How does a small helical protein hold on to a surface that mixes oily and charged side chains? It has to cover leucines and aromatic rings closely enough to exclude water, while leaving the neighboring lysines, arginines and carboxylates either solvated or paired. That is the problem posed by our target, an AraC family transcriptional regulator from Anaerostipes, or possibly one domain of it.

Here is the target: MKEEKFLTVLSALFEKYEPNFYKNISVCREEVEKACRFMEENFSEHISLEEISRYAGLSKSTLLRAFAKEKDITPYLYLETIRIHQAKQMLGARMAPAEVAIKTGFQTKVILQTISAA

And here is our starting binder, 63 residues long: PSPEEIAEARKREVRTALPGVKRFLRERDLTDRERFELVVAMLDVLAVVELPDEADELVDEFM

Computed backbone of the complex, before any changes:
């Protein structure tokens, strides 16, 4: 079947080219840390992958690859984790949900959903 | 064959495979985790063979 041939071709490609990946990506650890700091310092604003990668000094694709190796998630999921952590602290301090949304960069409906699921 | 000829053959091989990968990503009902892993694996291949435009396109379409 076509999918079976595709998976065989894909596996061959990954085996053929995979060794060079580990060597190249190991030198991006500091750039991943810069990306994390950028998100930690700017989580309340809309930030794009392009902005994160520019700050870290990497292309978008290289940032994704390096971030996957170091954090095993996307930069967007990392940012979401920061925002959720901050929102929980602000709600625990009894900040109003509308203000929490503004300060965390979440949409208000996400804050309300978080409160309801809790 | 020269190093340049080898590099071009590798690029052609990956370019030939790439439409099938994109079709798989579009048509299969993948979880977010499965899509993430496949896209990153393809970005690794694209980086090794030095196809940065194709890597940017893959990120823009699927991430």

Every structure and outcome here is a model's prediction, untested by experiment. Each design is made from the best design so far, and its replacements are carried forward only if it improves on that one.

## Design 1: Val14Glu and Val45Leu

We begin with binder Val14, in helix 1, which rests on target Tyr17, and Val45, in helix 2, which meets Phe14 and Tyr17. Swapped into the starting design, Val14Glu and Val45Leu sharply impair predicted binding. No reliable complex emerges. A carboxylate may be costly to bury beside that ring, though the leucine could also contribute.

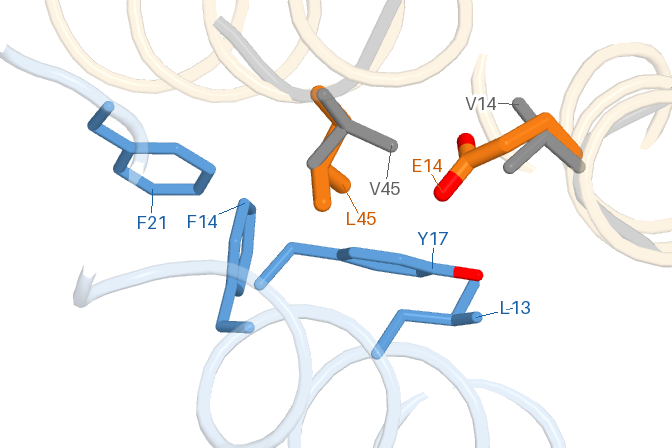
Val14Glu and Val45Leu, with old side chains in gray, new ones in orange, and target Leu13, Phe14, Tyr17 and Phe21 in blue. Dashes in these pictures mark polar contacts in a single prediction; the discussion ignores those that don't recur across predictions.

## Design 2: Phe24Ile

Next is Phe24Ile, where the binder's helix 1 lies against target Phe6. The prediction: essentially no change in binding. Isoleucine still reaches Phe6, so this contact apparently needs no aromatic ring.

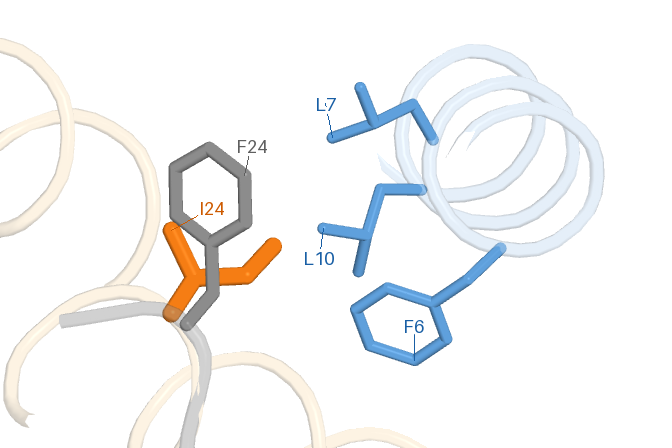
Phe24Ile beside target Phe6, Leu7 and Leu10.

## Design 3: Glu13Trp

Binder Glu13, in helix 1, touches target Leu13, forms a salt bridge with Lys16 and hydrogen-bonds to Tyr17. The Glu13Trp replacement is predicted to hurt binding badly, and the binder finds no convincing position. Tryptophan is bulky and uncharged, so it probably cannot stand in for a carboxylate between those polar partners.

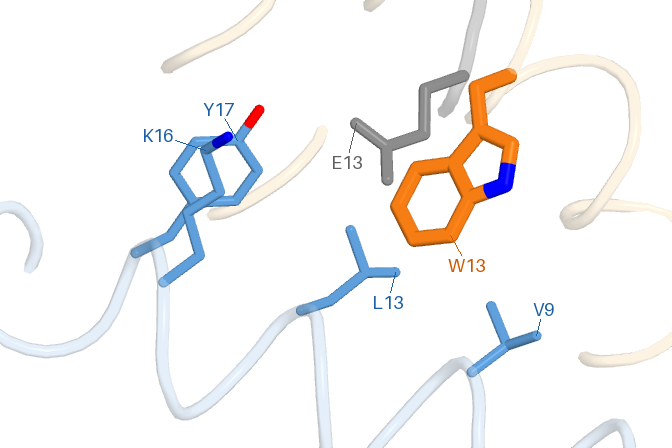
Glu13Trp near target Val9, Leu13, Lys16 and Tyr17.

## Design 4: Phe36Gln and Leu43Asp

In the binder's helix 2, Phe36 sits against target Ala68 and the loop of Asp72, Ile73 and Thr74, while Leu43 covers Ser61, Leu64 and Arg65. In the model, the Phe36Gln, Leu43Asp variant looks like a far worse binder than the best design so far. Its placement is uncertain. Both replacements put polar groups on packing surfaces, a plausible cost that we cannot divide between them.

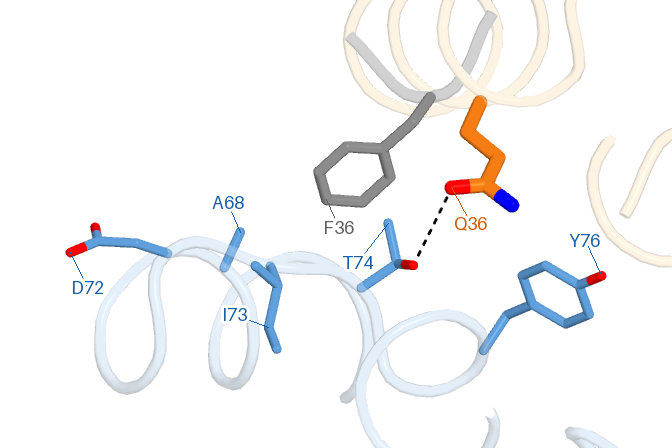
Phe36Gln with target Ala68, Asp72, Ile73, Thr74 and Tyr76.

## Design 5: Arg33Gln and Asp60Asn

Binder Arg33, in helix 2, pairs with target Asp72 and hydrogen-bonds to its backbone, and Asp60, in helix 3, pairs with Lys60. Here Arg33Gln and Asp60Asn keep predicted binding roughly steady. Gln33 only grazes Asp72, while Asn60 hydrogen-bonds to Lys60. Elsewhere, some packing on target Phe14 and Tyr17 gives way to contacts with Phe21 and Tyr76. These salt bridges seem dispensable, perhaps because water competes for their charges.

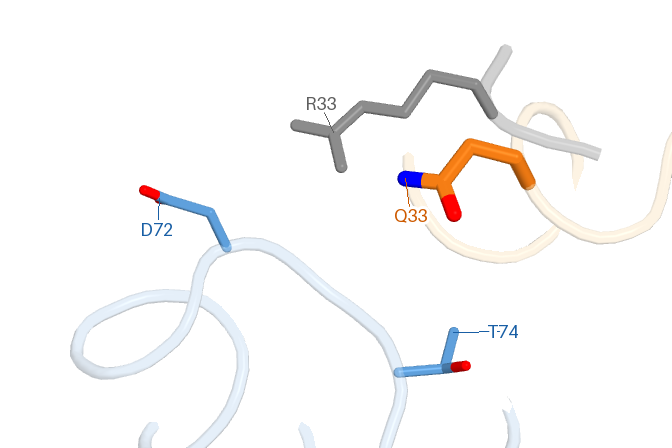
Arg33Gln near target Asp72 and Thr74.

## Design 6: Phe36Tyr and Asp60Thr

Now binder Phe36, against target Ala68 and the adjoining loop, gains a hydroxyl, and Asp60, the partner of target Lys60, becomes threonine. After Phe36Tyr and Asp60Thr, the predicted affinity is much lower, with no dependable arrangement of the chains. Since the previous design gets by without the charge at 60, I suspect the hydroxyl or threonine's shorter, branched shape.

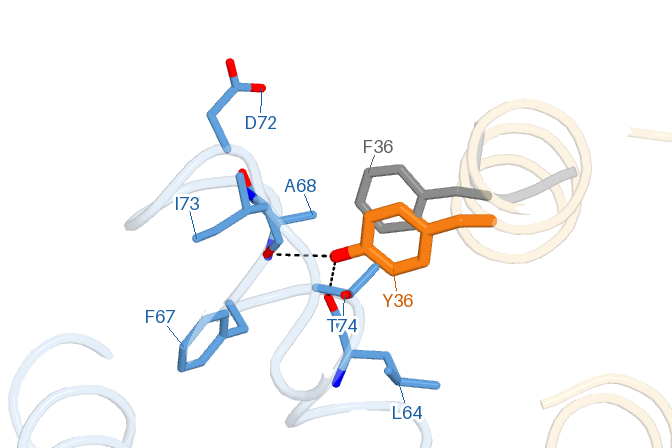
Phe36Tyr among target Leu64, Phe67, Ala68, Asp72, Ile73 and Thr74.

## Design 7: Arg28His

Arg28, in a binder loop, leans on target Glu3 and forms a salt bridge with it. Swapped into the best design so far, Arg28His does little to alter predicted binding. Histidine keeps the contact and supplies a hydrogen bond, which apparently suffices. Meanwhile, binder Asp44 leaves target Phe21 and gains a salt bridge with Lys69.

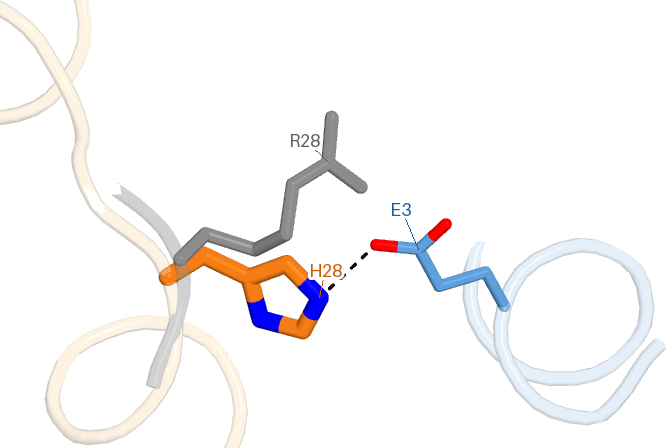
Arg28His beside target Glu3.

## Design 8: Phe24Tyr

We return to the binder ring that touches target Phe6, this time with Phe24Tyr. The prediction: a better binder. Tyrosine keeps Phe6, extends its packing to Glu3 and Leu7, and hydrogen-bonds to Glu3. The likely advantage is a polar tip that neither phenylalanine nor isoleucine offers. We carry Tyr24 forward.

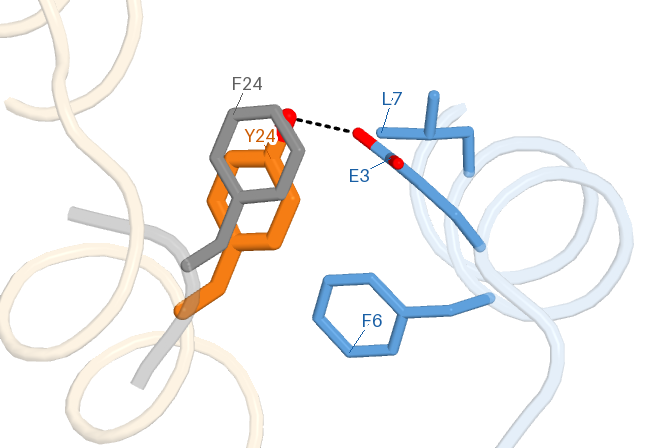
Phe24Tyr with target Glu3, Phe6 and Leu7.

## Design 9: Leu43Tyr and Asp44Glu

Binder Leu43 covers target Ser61, Leu64 and Arg65, and its neighbor Asp44 pairs with that arginine. Together, Leu43Tyr and Asp44Glu hurt binding severely in the calculation, which yields no trustworthy complex. The ring may be too large, or the longer acid may misplace its charge.

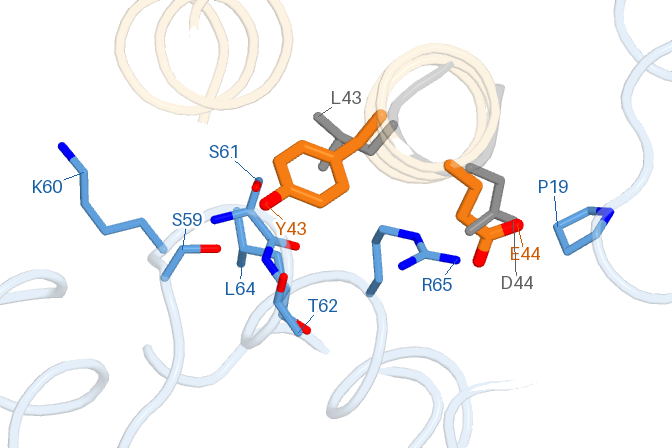
Leu43Tyr and Asp44Glu, overlaid on the earlier design's pose, near target Ser61, Leu64 and Arg65.

## Design 10: Asp56Ser

Asp56, in the binder's helix 3, only brushes target Ser61. The Asp56Ser variant looks, computationally, like a much worse binder than the best design so far, with no settled binding position. So faint a contact does not explain this. Serine's weaker preference for helices is one possibility.

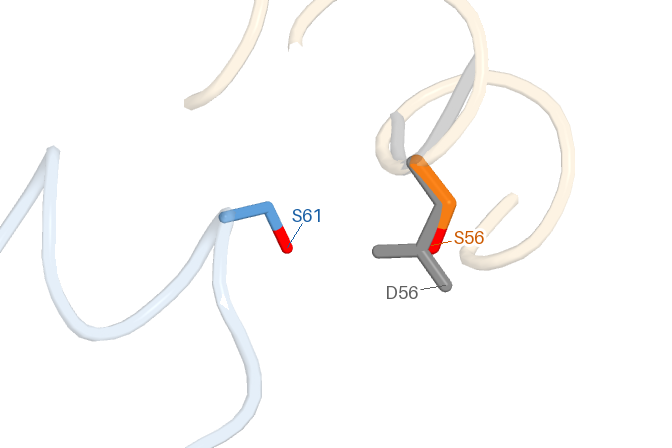
Asp56Ser, overlaid on the earlier design's pose, near target Ser61.

## Design 11: Phe36Tyr and Val48Ile

Phe36Tyr comes up again, at the ring that meets target Ala68 and its loop, now with Val48Ile, where helix 2 touches target Tyr17. Here the pair lowers predicted binding. Tyr36 hydrogen-bonds to the backbone of Ala68 and Ile73 but no longer lies against Asp72, while Ile48 spreads across Tyr17, Asn20 and Phe21. New contacts, you see, need not pay for themselves. Tyrosine has now appeared at 36 in two poorer designs, though never as the only replacement.

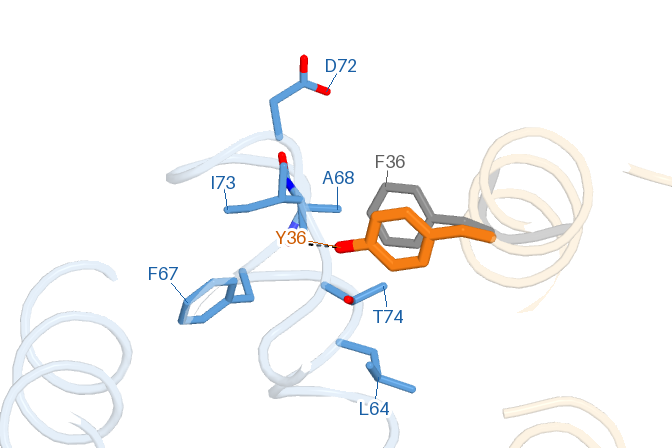
Phe36Tyr with target Leu64, Phe67, Ala68, Asp72, Ile73 and Thr74.

## Design 12: Arg10Tyr and Leu43Gln

Binder Arg10, in helix 1, lies along target Tyr17, and Leu43 sits on Ser61, Leu64 and Arg65. After Arg10Tyr and Leu43Gln, the computed affinity is far lower, and the model cannot place the binder reliably. Aspartate, tyrosine and glutamine at 43 all accompany large losses, suggesting that leucine's size and oiliness matter, although each comes with another replacement.

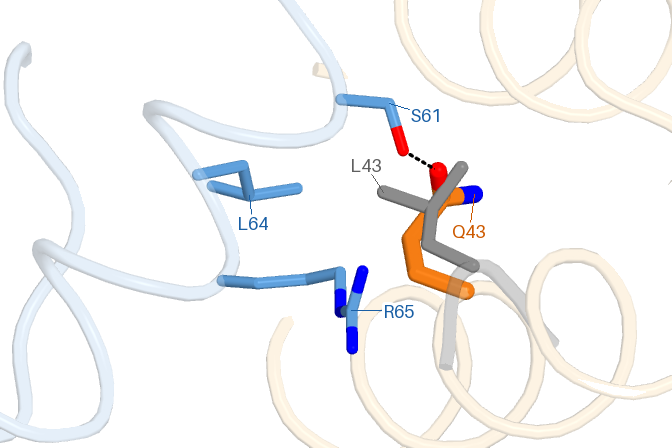
Leu43Gln against target Ser61, Leu64 and Arg65.

## Design 13: Glu13Leu and Ala55Arg

Binder Glu13 holds target Lys16 and Tyr17 through packing and polar bonds, while Ala55, in helix 3, scarcely reaches Ser61. Swapped into the best design so far, Glu13Leu and Ala55Arg greatly impair predicted binding, leaving no credible complex. As with tryptophan, losing the carboxylate is a likely cause, but the arginine may add its own penalty.

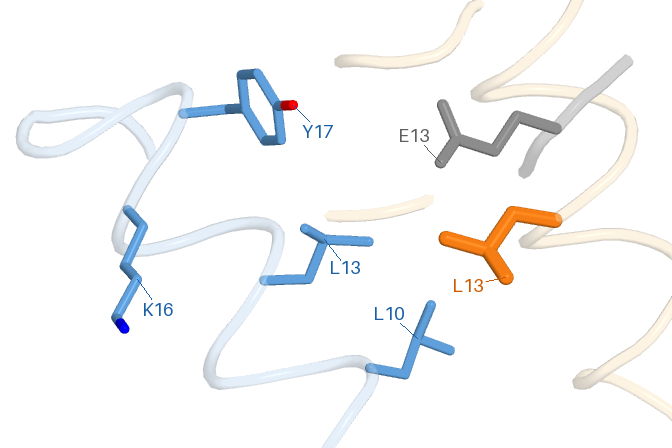
Glu13Leu near target Leu10, Leu13, Lys16 and Tyr17.

## Design 14: Phe36Ile

Now Phe36Ile alone replaces the binder ring against target Ala68, Asp72, Ile73 and Thr74. The prediction: a far worse binder, without a well-defined position. Isoleucine is hydrophobic too, so shape probably matters. Taken with glutamine and tyrosine, it suggests this spot prefers a flat ring with no polar tip.

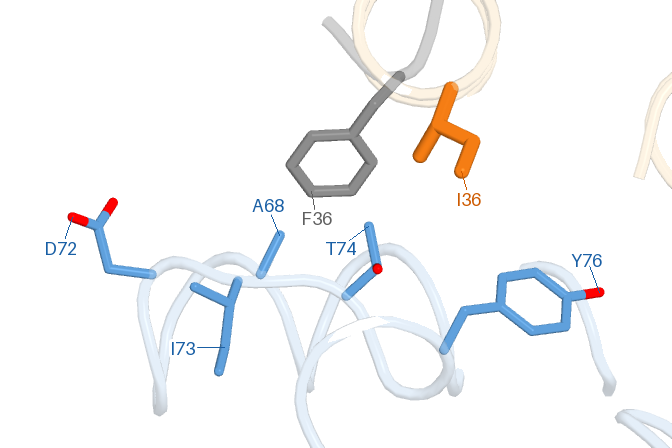
Phe36Ile with target Ala68, Asp72, Ile73, Thr74 and Tyr76.

## Design 15: Val45Phe

Binder Val45 touches target Phe14 and Tyr17. The Val45Phe replacement is about neutral for predicted binding. The ring additionally reaches Leu13 and Phe21, but binder Val14 loses Tyr17, Tyr24 loses Leu7 and Ala41 loses Phe14. Gains and losses may simply cancel.

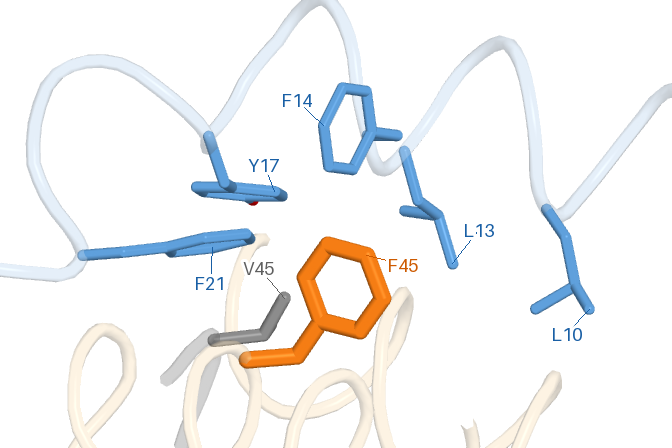
Val45Phe among target Leu10, Leu13, Phe14, Tyr17 and Phe21.

## Design 16: Arg10Asn and Ala41Phe

Binder Arg10 rests on target Tyr17, and little Ala41, in helix 2, touches Phe14. The Arg10Asn, Ala41Phe variant looks like a better binder than the best design so far, according to the model. Asn10 stays against Tyr17 and hydrogen-bonds to it and to Lys16. Phe41 reaches Leu10, Leu13, Phe14 and Phe21, plausibly filling hydrophobic space that alanine leaves open, although binder Tyr24 loses its packing on Glu3 and Leu7. Either replacement could supply the gain, and we carry both forward.

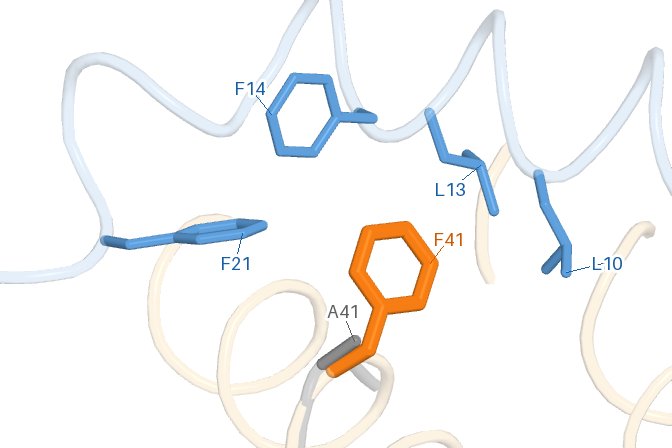
Ala41Phe among target Leu10, Leu13, Phe14 and Phe21.

## Design 17: Leu46Met

Leu46, in the binder's helix 2, has no lasting contact with the target. Here Leu46Met lowers predicted binding steeply. Methionine makes no steady contact either, and binder Val14 slips off target Tyr17. That loss also occurs in neutral designs, so the contacts leave this unexplained. Perhaps the binder's own packing is disturbed.

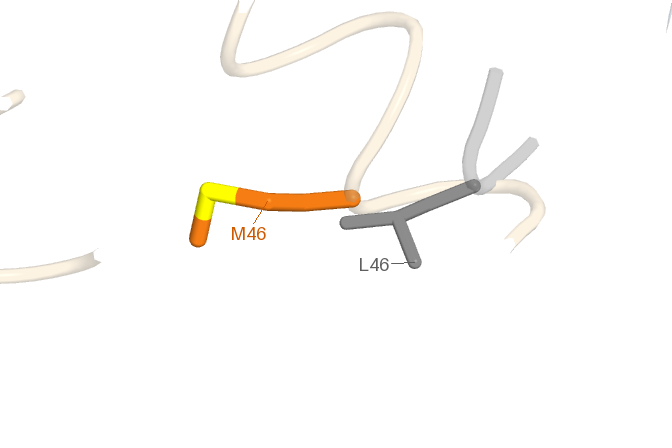
Leu46Met, with no target residue close enough to be drawn.

## Design 18: Glu37Arg

Binder Glu37, also in helix 2, makes no persistent contact with the target. After Glu37Arg, the expected affinity is about the same. Arginine forms a salt bridge with target Asp72, but that acid already has binder Arg33 as a partner, and another may add little.

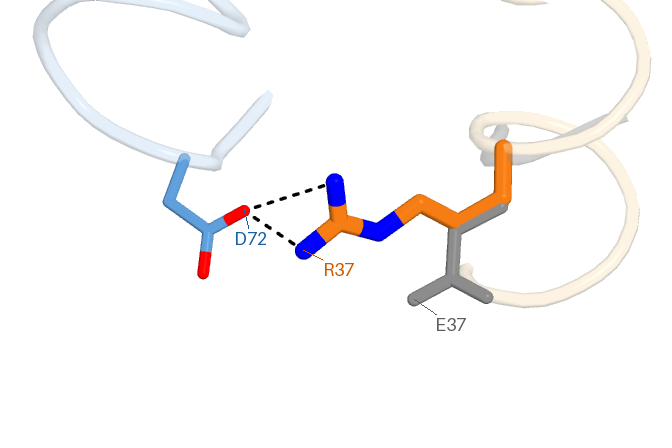
Glu37Arg beside target Asp72.

## What this target wants

The best design overall is design 16, which carries Arg10Asn, Phe24Tyr and Ala41Phe and is predicted to bind far better than the start, with a confidently modelled interface.

Its sequence is: PSPEEIAEANKREVRTALPGVKRYLRERDLTDRERFELVVFMLDVLAVVELPDEADELVDEFM

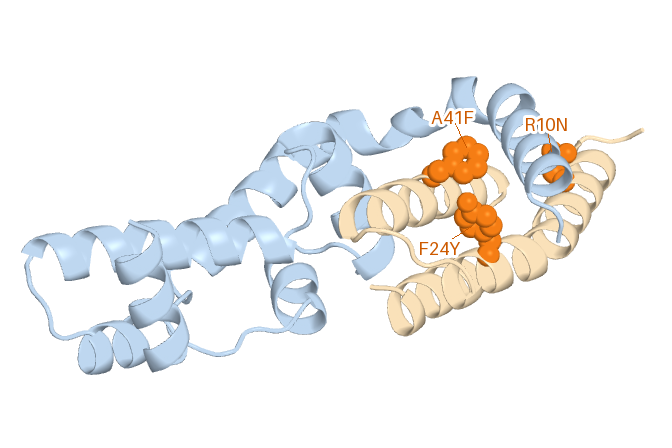
The final complex, with the target in pale blue, the binder in pale orange, and side chains that differ from the start as orange spheres.

The predictions favor a hydrophobic face on the binder's helix 2. That means Phe36 against target Ala68 and its loop, Phe41 among Leu10, Leu13, Phe14 and Phe21, and Leu43 over Ser61, Leu64 and Arg65. Binder valines 14, 45 and 48 gather around target Tyr17, with room for more bulk at 45 but no evident reward.

On helix 1, they favor polar partners for target Lys16 and Tyr17: glutamate at 13 and, arriving together with Phe41, asparagine at 10. Tyrosine is preferred at 24, though only its packing on target Phe6 persists in the final model. The salt bridges from binder positions 28, 33 and 60 look negotiable, and an added one from 37 brings no clear benefit.

Finally, the predictions argue against hydrophobic replacements at binder position 13, against giving up Phe36 and, less directly, against polar or bulky groups at 43 or a charge at 14. They also favor leaving binder Leu46 and Asp56 alone, since a residue can matter even when it hardly meets the target.